The starting design is a 113-residue nanobody set against a nucleotidyltransferase family protein from Sulfuricurvum sp., possibly a single domain of it.

Target sequence: MTKQDVLNYLSSHKEKFQKDFGINKIGLFGSFARDQATQYSDIDLVIEMNPKSLERRIAFKKQVESDLNRSSDVGYMSTLRSFIAKEVSKDIIYV

Starting nanobody: QVQLQESGGGLVQPGGSLRLSCAASGTDLIYRSVGWYRQAPGKERELVASINRFGDIYYAESVEGRFTISRDNVKNTLYLQMNSLKPEDTAMYYCRDKDTNSWGQGTQVTVSS

Structure prediction before any mutation:
Amino acid sequence: MTKQDVLNYLSSHKEKFQKDFGINKIGLFGSFARDQATQYSDIDLVIEMNPKSLERRIAFKKQVESDLNRSSDVGYMSTLRSFIAKEVSKDIIYV
Amino acid sequence: QVQLQESGGGLVQPGGSLRLSCAASGTDLIYRSVGWYRQAPGKERELVASINRFGDIYYAESVEGRFTISRDNVKNTLYLQMNSLKPEDTAMYYCRDKDTNSWGQGTQVTVSS
């Protein structure tokens, strides 16, 4: 599974994710975004969801993991410490 | 340049406890997605527990309720508290920094009567 496989999946499901989970924006970062993923790499995502919902975030995470058969980390950019947010912004790819 | 060193493994009886440590250099663990993995002989390496950079903690189903992952930001050390150990927990345990894809050399945990 490559960076482009993940980006294509996210792009093609963008409207469904908005309807099902209230997600308005999705960004890929981390090892997949850097083309450095291994068999142990998680899919790292930041999302925008209004209003925020832990239940919906967990449901979205499970949907992505089921569809791609790979662990994922899903969180909000707003909850990252400022140093980490700057680091993530260097490799993030929004769809 | 990221170096991870595990310690705290050993031989323990079923029902016993161990605390694994992973000392890090060349990175600040508080800012990383980090975790513990294990590999039993003849098996694939599997995730045991992790803390991601969003602060979420995840456990494998087989260890949930028995193991606790934590980190000490002052010591730059990741911990795995393992309670109620079972023979199936016998494995080499590895610390991993997911962001740099860095692994320690591992520490052996053996649960045997």
């Amino acid at each position: 599974m490559t960076k482009q496989d993940v980006l294509n999946y996210l792009s093609s499901h963008k409207e469904k994710f908005q309807k099902d989970f209230g997600i308005n924006k999705i960004g890929l970062f981390g090892s997949f975004a850097r083309d450095q993923a291994t068999q142990y790499s998680d899919i790292d995502l930041v999302i925008e969801m209004n209003p925020k919902s832990l239940e919906r975030r967990i449901a979205f995470k499970k949907q992505v993991e089921s569809d791609l058969n790979r662990s994922s980390d899903v969180g909000y950019m707003s909850t990252l410490r400022s140093f980490i947010a700057k680091e993530v912004s260097k490799d993030i790819i929004y769809v | 340049q990221v170096q991870l060193q595990e310690s705290g493994g050993g031989l323990v009886q079923p029902g016993g406890s161990l605390r694994l440590s992973c000392a890090a250099s060349g990175t600040d663990l508080i800012y990383r997605s980090v975790g513990w993995y294990r590999q039993a002989p003849g098996k694939e390496r599997e995730l045991v527990a992790s803390i991601n950079r969003f602060g979420d903690i995840y456990y494998a189903e087989s260890v949930e309720g028995r193991f606790t992952i934590s980190r000490d930001n002052v010591k730059n050390t990741l911990y795995l508290q393992m309670n109620s150990l079972k023979p199936e927990d016998t494995a080499m345990y590895y610390c991993r920094d997911k962001d740099t894809n860095s692994w320690g050399q591992g520490t052996q945990v053996t649960v045997s009567s």

Residues are numbered sequentially along each chain, without an antibody numbering scheme. Nothing here was measured: every structure and outcome comes from a computational prediction.

The nanobody's CDR2 loop puts Phe54 against a largely hydrophobic patch around the target's Phe29, Val46 and Leu80. In CDR1, Tyr31 leans on the target's Arg81, Phe83 and Ile84. Arg96 of CDR3 joins framework residues Arg45 and Trp103 around the target's Tyr40, while Lys98 pairs with the target's Asp42 and Asp73. Each mutant is built on, and compared with, the best design so far, called the template. Replacements are always in the nanobody.

The first mutant is R32Q+F54Y+Y58F. Arg32 forms a salt bridge with the target's Glu87, Phe54 occupies the hydrophobic patch, and Tyr58 rests on the target's Lys61. It ranks far worse, and the prediction cannot place it reliably. Losing a charge pair or bringing a hydroxyl into the patch could be costly, but the effects cannot be separated.

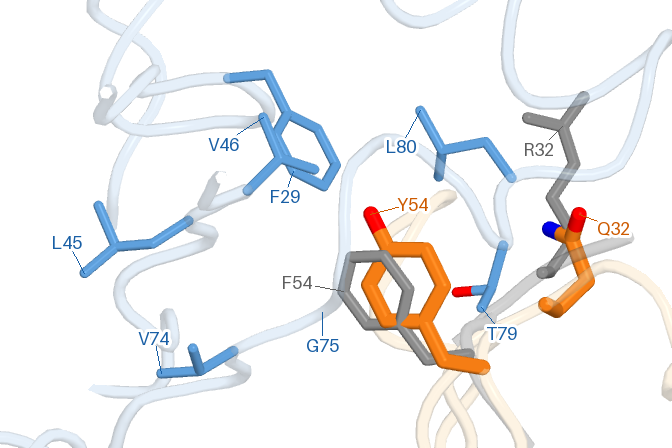
F54Y and R32Q with target residues including Phe29, Val46 and Leu80; old side chains are gray, new ones orange and the target's residues blue. These views use one predicted model apiece and draw its polar contacts as dashes; only those that persist from model to model count as bonds in the text.

I30T+D99W changes residues that only graze the target, Ile30 at Arg81 and Asp99 at Arg34. The mutant is predicted to bind far more weakly. No dependable pose emerges, and such faint original contacts do not explain the loss.

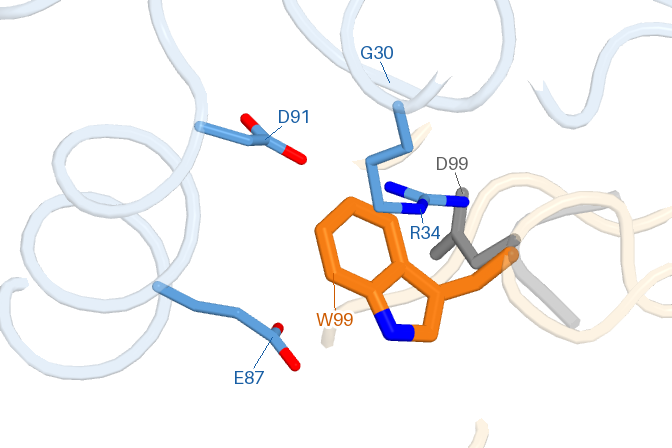
D99W, overlaid on the template's pose, with the target's Arg34 and Glu87.

F54W+G55E alters neighbors in CDR2. Phe54 touches the target's Phe29, Val46, Val74, Gly75 and Leu80, while Gly55 has no lasting contact. This mutant ranks far better and becomes the template. Trp54 keeps those partners, extends to the target's Asp73, Tyr76 and Thr79, and hydrogen-bonds to Thr79 and the backbone of Tyr76. Its larger ring, which carries an NH group, seems suited to a greasy patch with a polar rim. Glu55 makes no steady contact, though a contribution from it cannot be excluded.

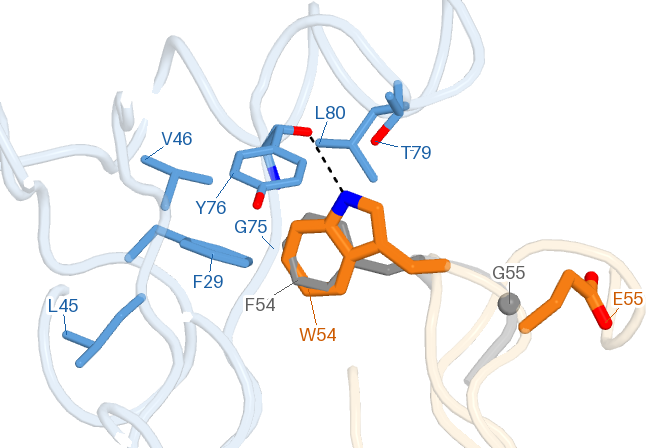
F54W and G55E with the target's Phe29, Val46, Tyr76, Thr79 and Leu80.

Next comes D56N+R96N+D99E. Asp56 pairs with the target's Arg57, Arg96 packs against Tyr40 and hydrogen-bonds to its backbone, and Asp99 now bonds through its own backbone to the target's Arg34. Predicted binding is much weaker. Asn56 only brushes Arg57, Asn96 loses touch with the target, and the nanobody's Arg45 leaves Tyr40. Glu99 gains a salt bridge to Arg34 and hydrogen bonds to the target's Ser31 and Ser41, but sits near the like-charged Asp44. These and other gains apparently cannot offset the losses.

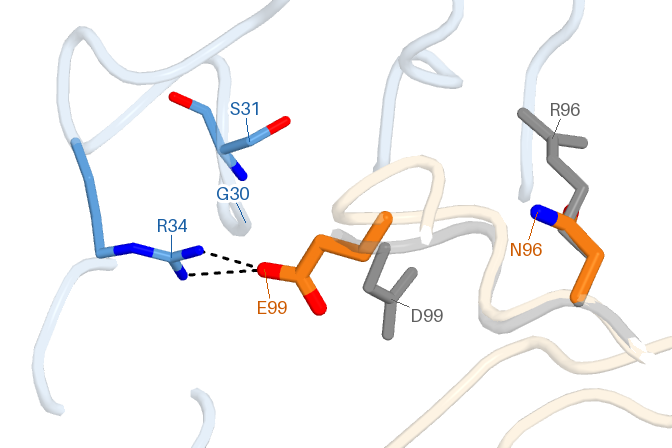
D99E and R96N with the target's Ser31 and Arg34, the template overlaid on the mutant's pose.

W54F+Y58K+T100S changes Trp54 in the patch, Tyr58 on the target's Lys61, and Thr100, which has no regular partner. The result ranks far worse. Phe54 retains the hydrophobic core but lacks the contacts with Tyr76 and Thr79, and neither Lys58 nor Ser100 engages the target. Since Glu55 is still present, this points toward tryptophan as the source of the earlier gain, though the loss at position 58 clouds the comparison.

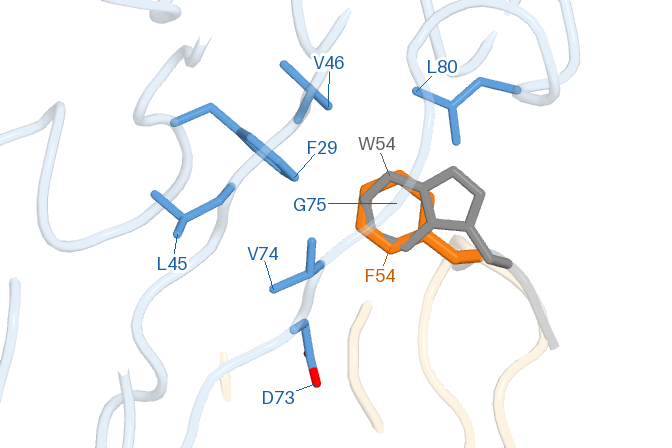
W54F with the target's Phe29, Val46, Val74 and Leu80.

W54H+Y58D replaces the same tryptophan in the patch and the same tyrosine on Lys61. The mutant is expected to bind far more weakly and finds no convincing pose. Histidine can form hydrogen bonds, but may be too small and polar for this surface; Asp58 could share the blame.

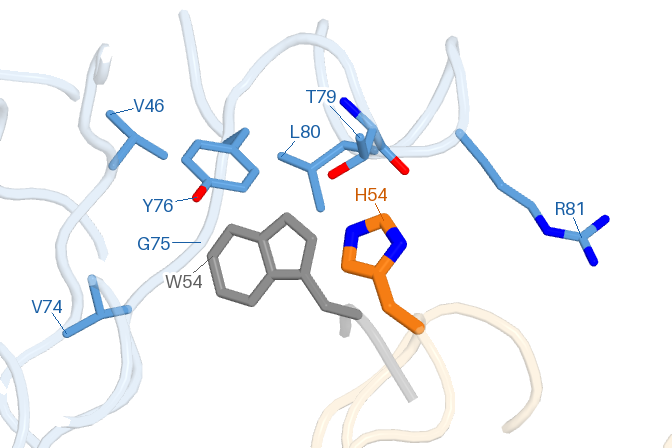
W54H, overlaid on the template's pose, with the target's Val46, Tyr76, Thr79 and Leu80.

In Y31H+R53K+D56R, Tyr31 starts out on the target's Arg81, Phe83 and Ile84. Arg53 lies against Phe29 and Ile84 with a salt bridge to Asp44, and Asp56 pairs with Arg57. The mutant is predicted to bind more tightly and takes over as the template. His31 keeps only Phe83, Lys53 keeps the packing without the salt bridge, and Arg56 hydrogen-bonds to the backbone of the target's Val74 despite the positive Arg57 nearby. Elsewhere, the nanobody's Ser33 loses a hydrogen bond to the target's Asp73, while Ile30's backbone and Glu55 both engage the target's Arg81. The new bonds may outweigh the lost ones, but no single replacement can be credited.

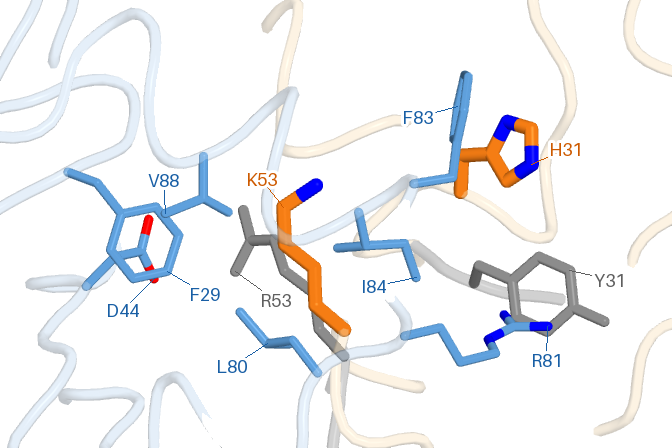
R53K and Y31H with the target's Phe29, Asp44, Phe83 and Ile84.

K53Y+N101H replaces Lys53, on the target's Phe29 and Ile84, and Asn101, which hydrogen-bonds to the backbone of the target's Gln36. It ranks far worse, with no trustworthy pose. Rigid rings may fit poorly where slimmer polar side chains sat.

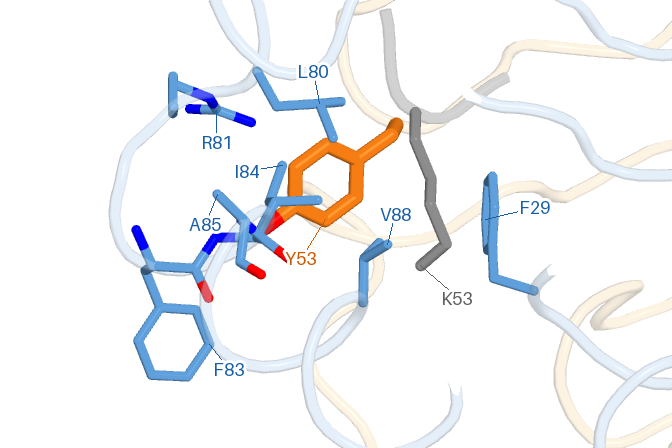
K53Y, overlaid on the template's pose, with the target's Phe29, Leu80 and Ile84.

D28L+T100S+N101L combines two positions lacking steady contacts with Asn101, the partner of Gln36. Weaker binding is predicted. Leu28 and Ser100 remain unengaged, and Leu101, whose side chain cannot hydrogen-bond, just skims the target's Gln36 and Thr38. Arg96 also lets go of Tyr40 and Lys53 of Phe29, so the change may loosen more than its immediate surroundings.

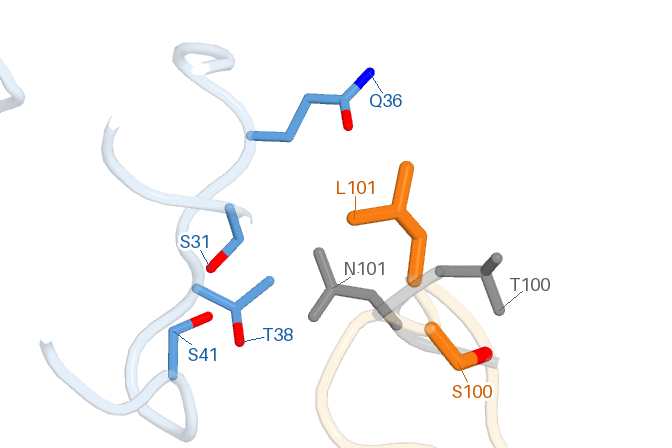
N101L and T100S with the target's Gln36, Thr38 and Ser41.

N52G+K98L+D99Y acts on polar contacts: Asn52 hydrogen-bonds to the target's Asp73, Lys98 pairs with Asp42, and Asp99's backbone bonds to Arg34. The mutant ranks much worse and cannot be placed with confidence. Depriving the target's aspartates of their partners is a plausible cause.

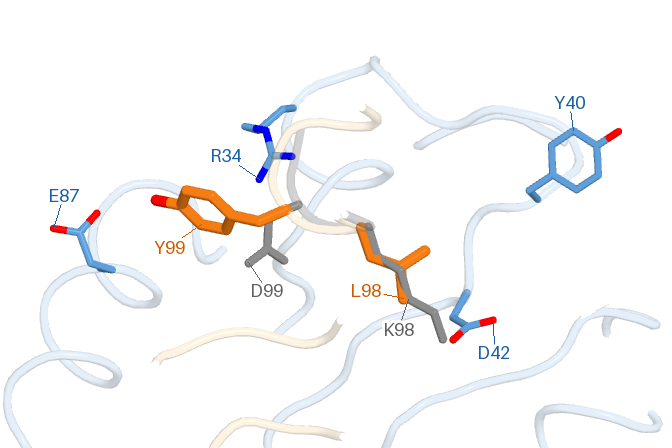
D99Y and K98L, overlaid on the template's pose, with the target's Arg34, Tyr40 and Asp42.

With R96Y+N101L, both changes fall on CDR3 residues that bond to the target's backbone, Arg96 at Tyr40 and Asn101 at Gln36. Modelled binding is far weaker, and the pose is uncertain. Leu101 already appeared in a milder setback, which hints that tyrosine is a poor substitute for Arg96.

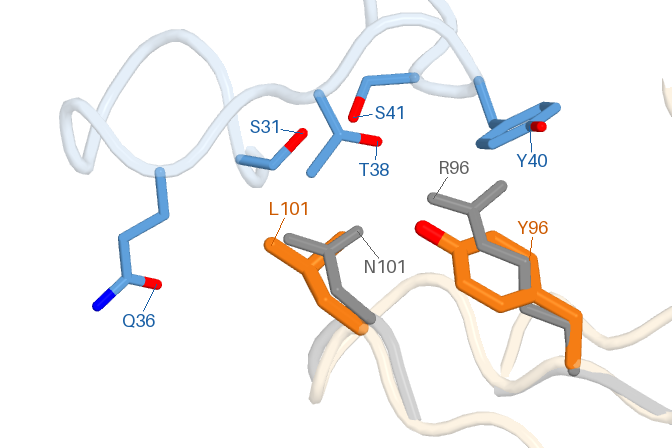
N101L and R96Y, overlaid on the template's pose, with the target's Gln36 and Tyr40.

H31L+R96D+D99S changes the residues that meet the target's Phe83, Tyr40 and Arg34, respectively. It ranks far worse. Leu31 spreads across Phe83, Ile84 and Glu87, but Asp96 and Ser99 hold nothing steadily. Arg45 also slips off Tyr40, and Trp54 off Tyr76. Extra CDR1 packing seems unable to pay for a short, negative side chain at 96 and the lost contact at 99.

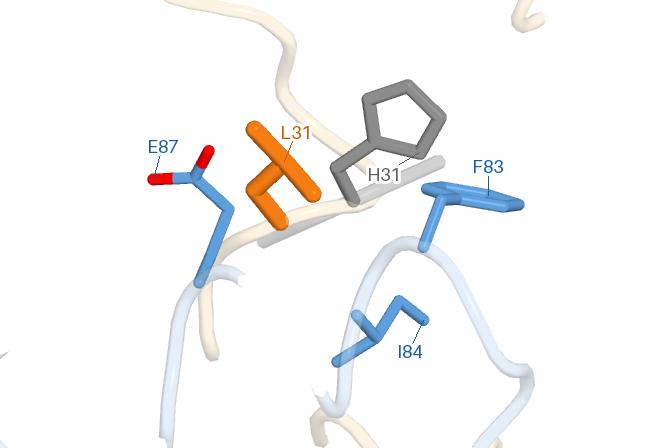
H31L with the target's Phe83, Ile84 and Glu87.

H31K+R96K puts lysine in place of both His31, on the target's Phe83, and Arg96, on Tyr40. The ranking is about the same, and the template stays. Lys31 still packs against Phe83, while Lys96 only lightly touches the target's Thr38, Tyr40 and Ser41. Ile30 trades its bond to Arg81 for packing on Phe83. Set beside the asparagine, tyrosine and aspartate mutants, this suggests that length and positive charge at 96 matter more than arginine's particular hydrogen bond.

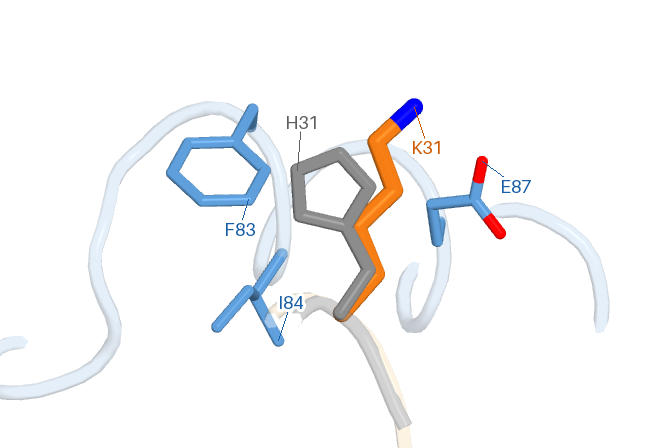
H31K with the target's Phe83, Ile84 and Glu87.

R56F+N101Y brings aromatic rings to Arg56 and Asn101, which bond to the backbone of the target's Val74 and Gln36. The mutant is predicted to bind much more weakly, with no reliable placement. Phenylalanine removes the repulsion with the target's Arg57, but its side chain cannot hydrogen-bond, and either ring may be awkward to fit.

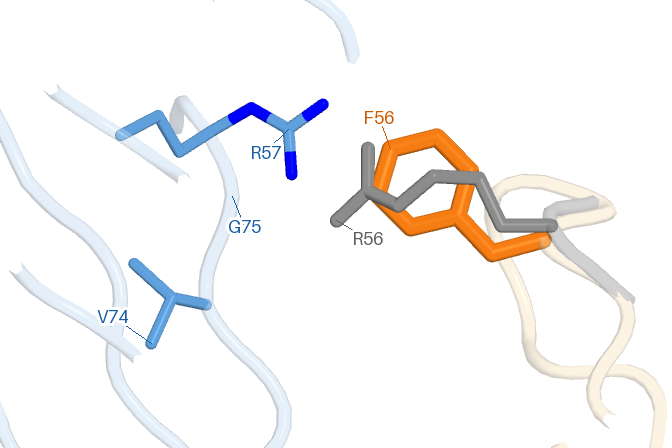
R56F, overlaid on the template's pose, with the target's Arg57, Val74 and Gly75.

I30W+K53I replaces Ile30, whose backbone bonds to the target's Arg81, and Lys53, which lies on Phe29 and Ile84. This one ranks far worse. Ile53 keeps lysine's partners and Trp30 packs against the target's Phe83, but the pose shifts. His31 loses Phe83, Arg45 loses Tyr40, and Trp54 loses its hydrogen bond to Thr79. The added bulk may push the nanobody out of register.

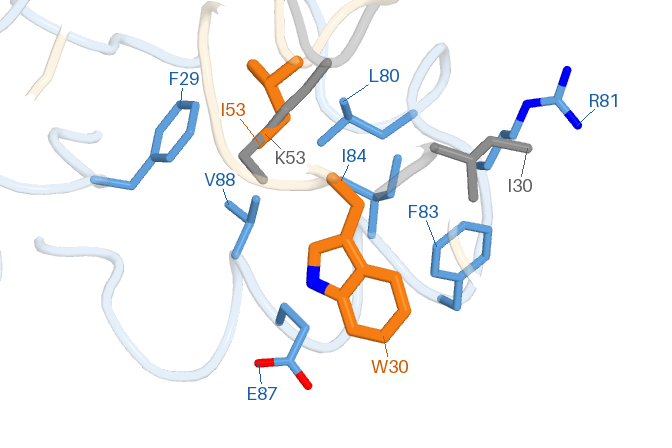
K53I and I30W with the target's Phe29, Arg81, Phe83 and Ile84.

I30V+K53Y+R56G revisits Ile30 at the target's Arg81, Lys53 at Phe29 and Ile84, and Arg56 at the Val74 backbone. Binding is predicted to be far weaker. Val30 hardly reaches Arg81, Tyr53 packs where lysine did, and Gly56 has no stable contact. Trp54, though unchanged, loses its packing on Tyr76 and its bond to Thr79, suggesting that it depends on its neighbors to hold it in place.

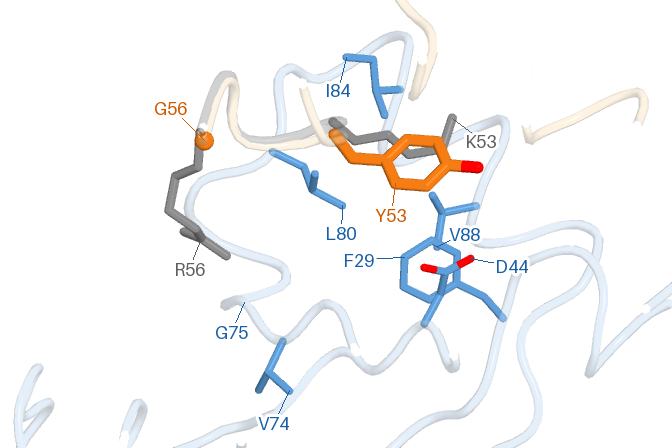
K53Y and R56G with the target's Phe29, Val74 and Ile84.

The best design overall carries Y31H+R53K+F54W+G55E+D56R. It ranks far better than the start, and its predicted interface is moderately confident.

Final nanobody: QVQLQESGGGLVQPGGSLRLSCAASGTDLIHRSVGWYRQAPGKERELVASINKWERIYYAESVEGRFTISRDNVKNTLYLQMNSLKPEDTAMYYCRDKDTNSWGQGTQVTVSS

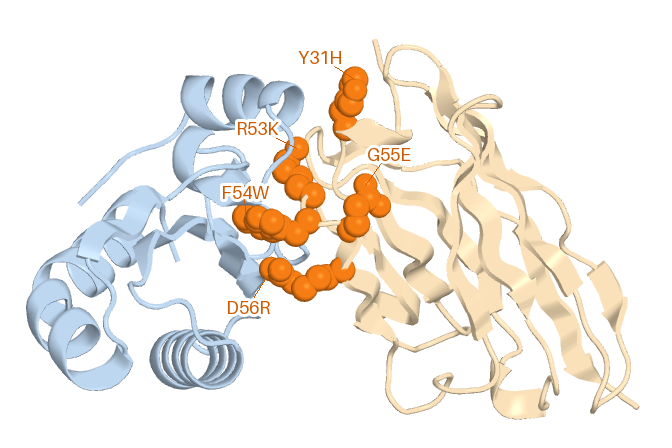
The final complex, with the target pale blue, the nanobody pale orange and side chains that differ from the start as orange spheres.

The predictions favor an interface centered on tryptophan at nanobody position 54, covering the target's Phe29, Val46 and Leu80 and hydrogen-bonding at Tyr76 and Thr79. Around it they favor a long, flexible, positive side chain at 53, glutamate at 55 facing the target's Arg81, and arginine at 56 reaching the Val74 backbone. Position 31 packs against the target's Phe83 and tolerates histidine or lysine.

Near the target's Tyr40, they favor arginine or lysine at 96, with Arg45 and Trp103 packed alongside. The best design also keeps polar partners for the target's Asp73, Asp42, Arg34 and Gln36, namely Asn52, Lys98, Asp99 and Asn101. The changes to avoid appear to be smaller rings at 54, short or uncharged residues at 96, replacement of Ile30, and hydrophobic or aromatic groups at 53, 56, 98, 99 and 101. Because every mutant combines replacements, these preferences remain inferences, best supported at positions 54 and 96.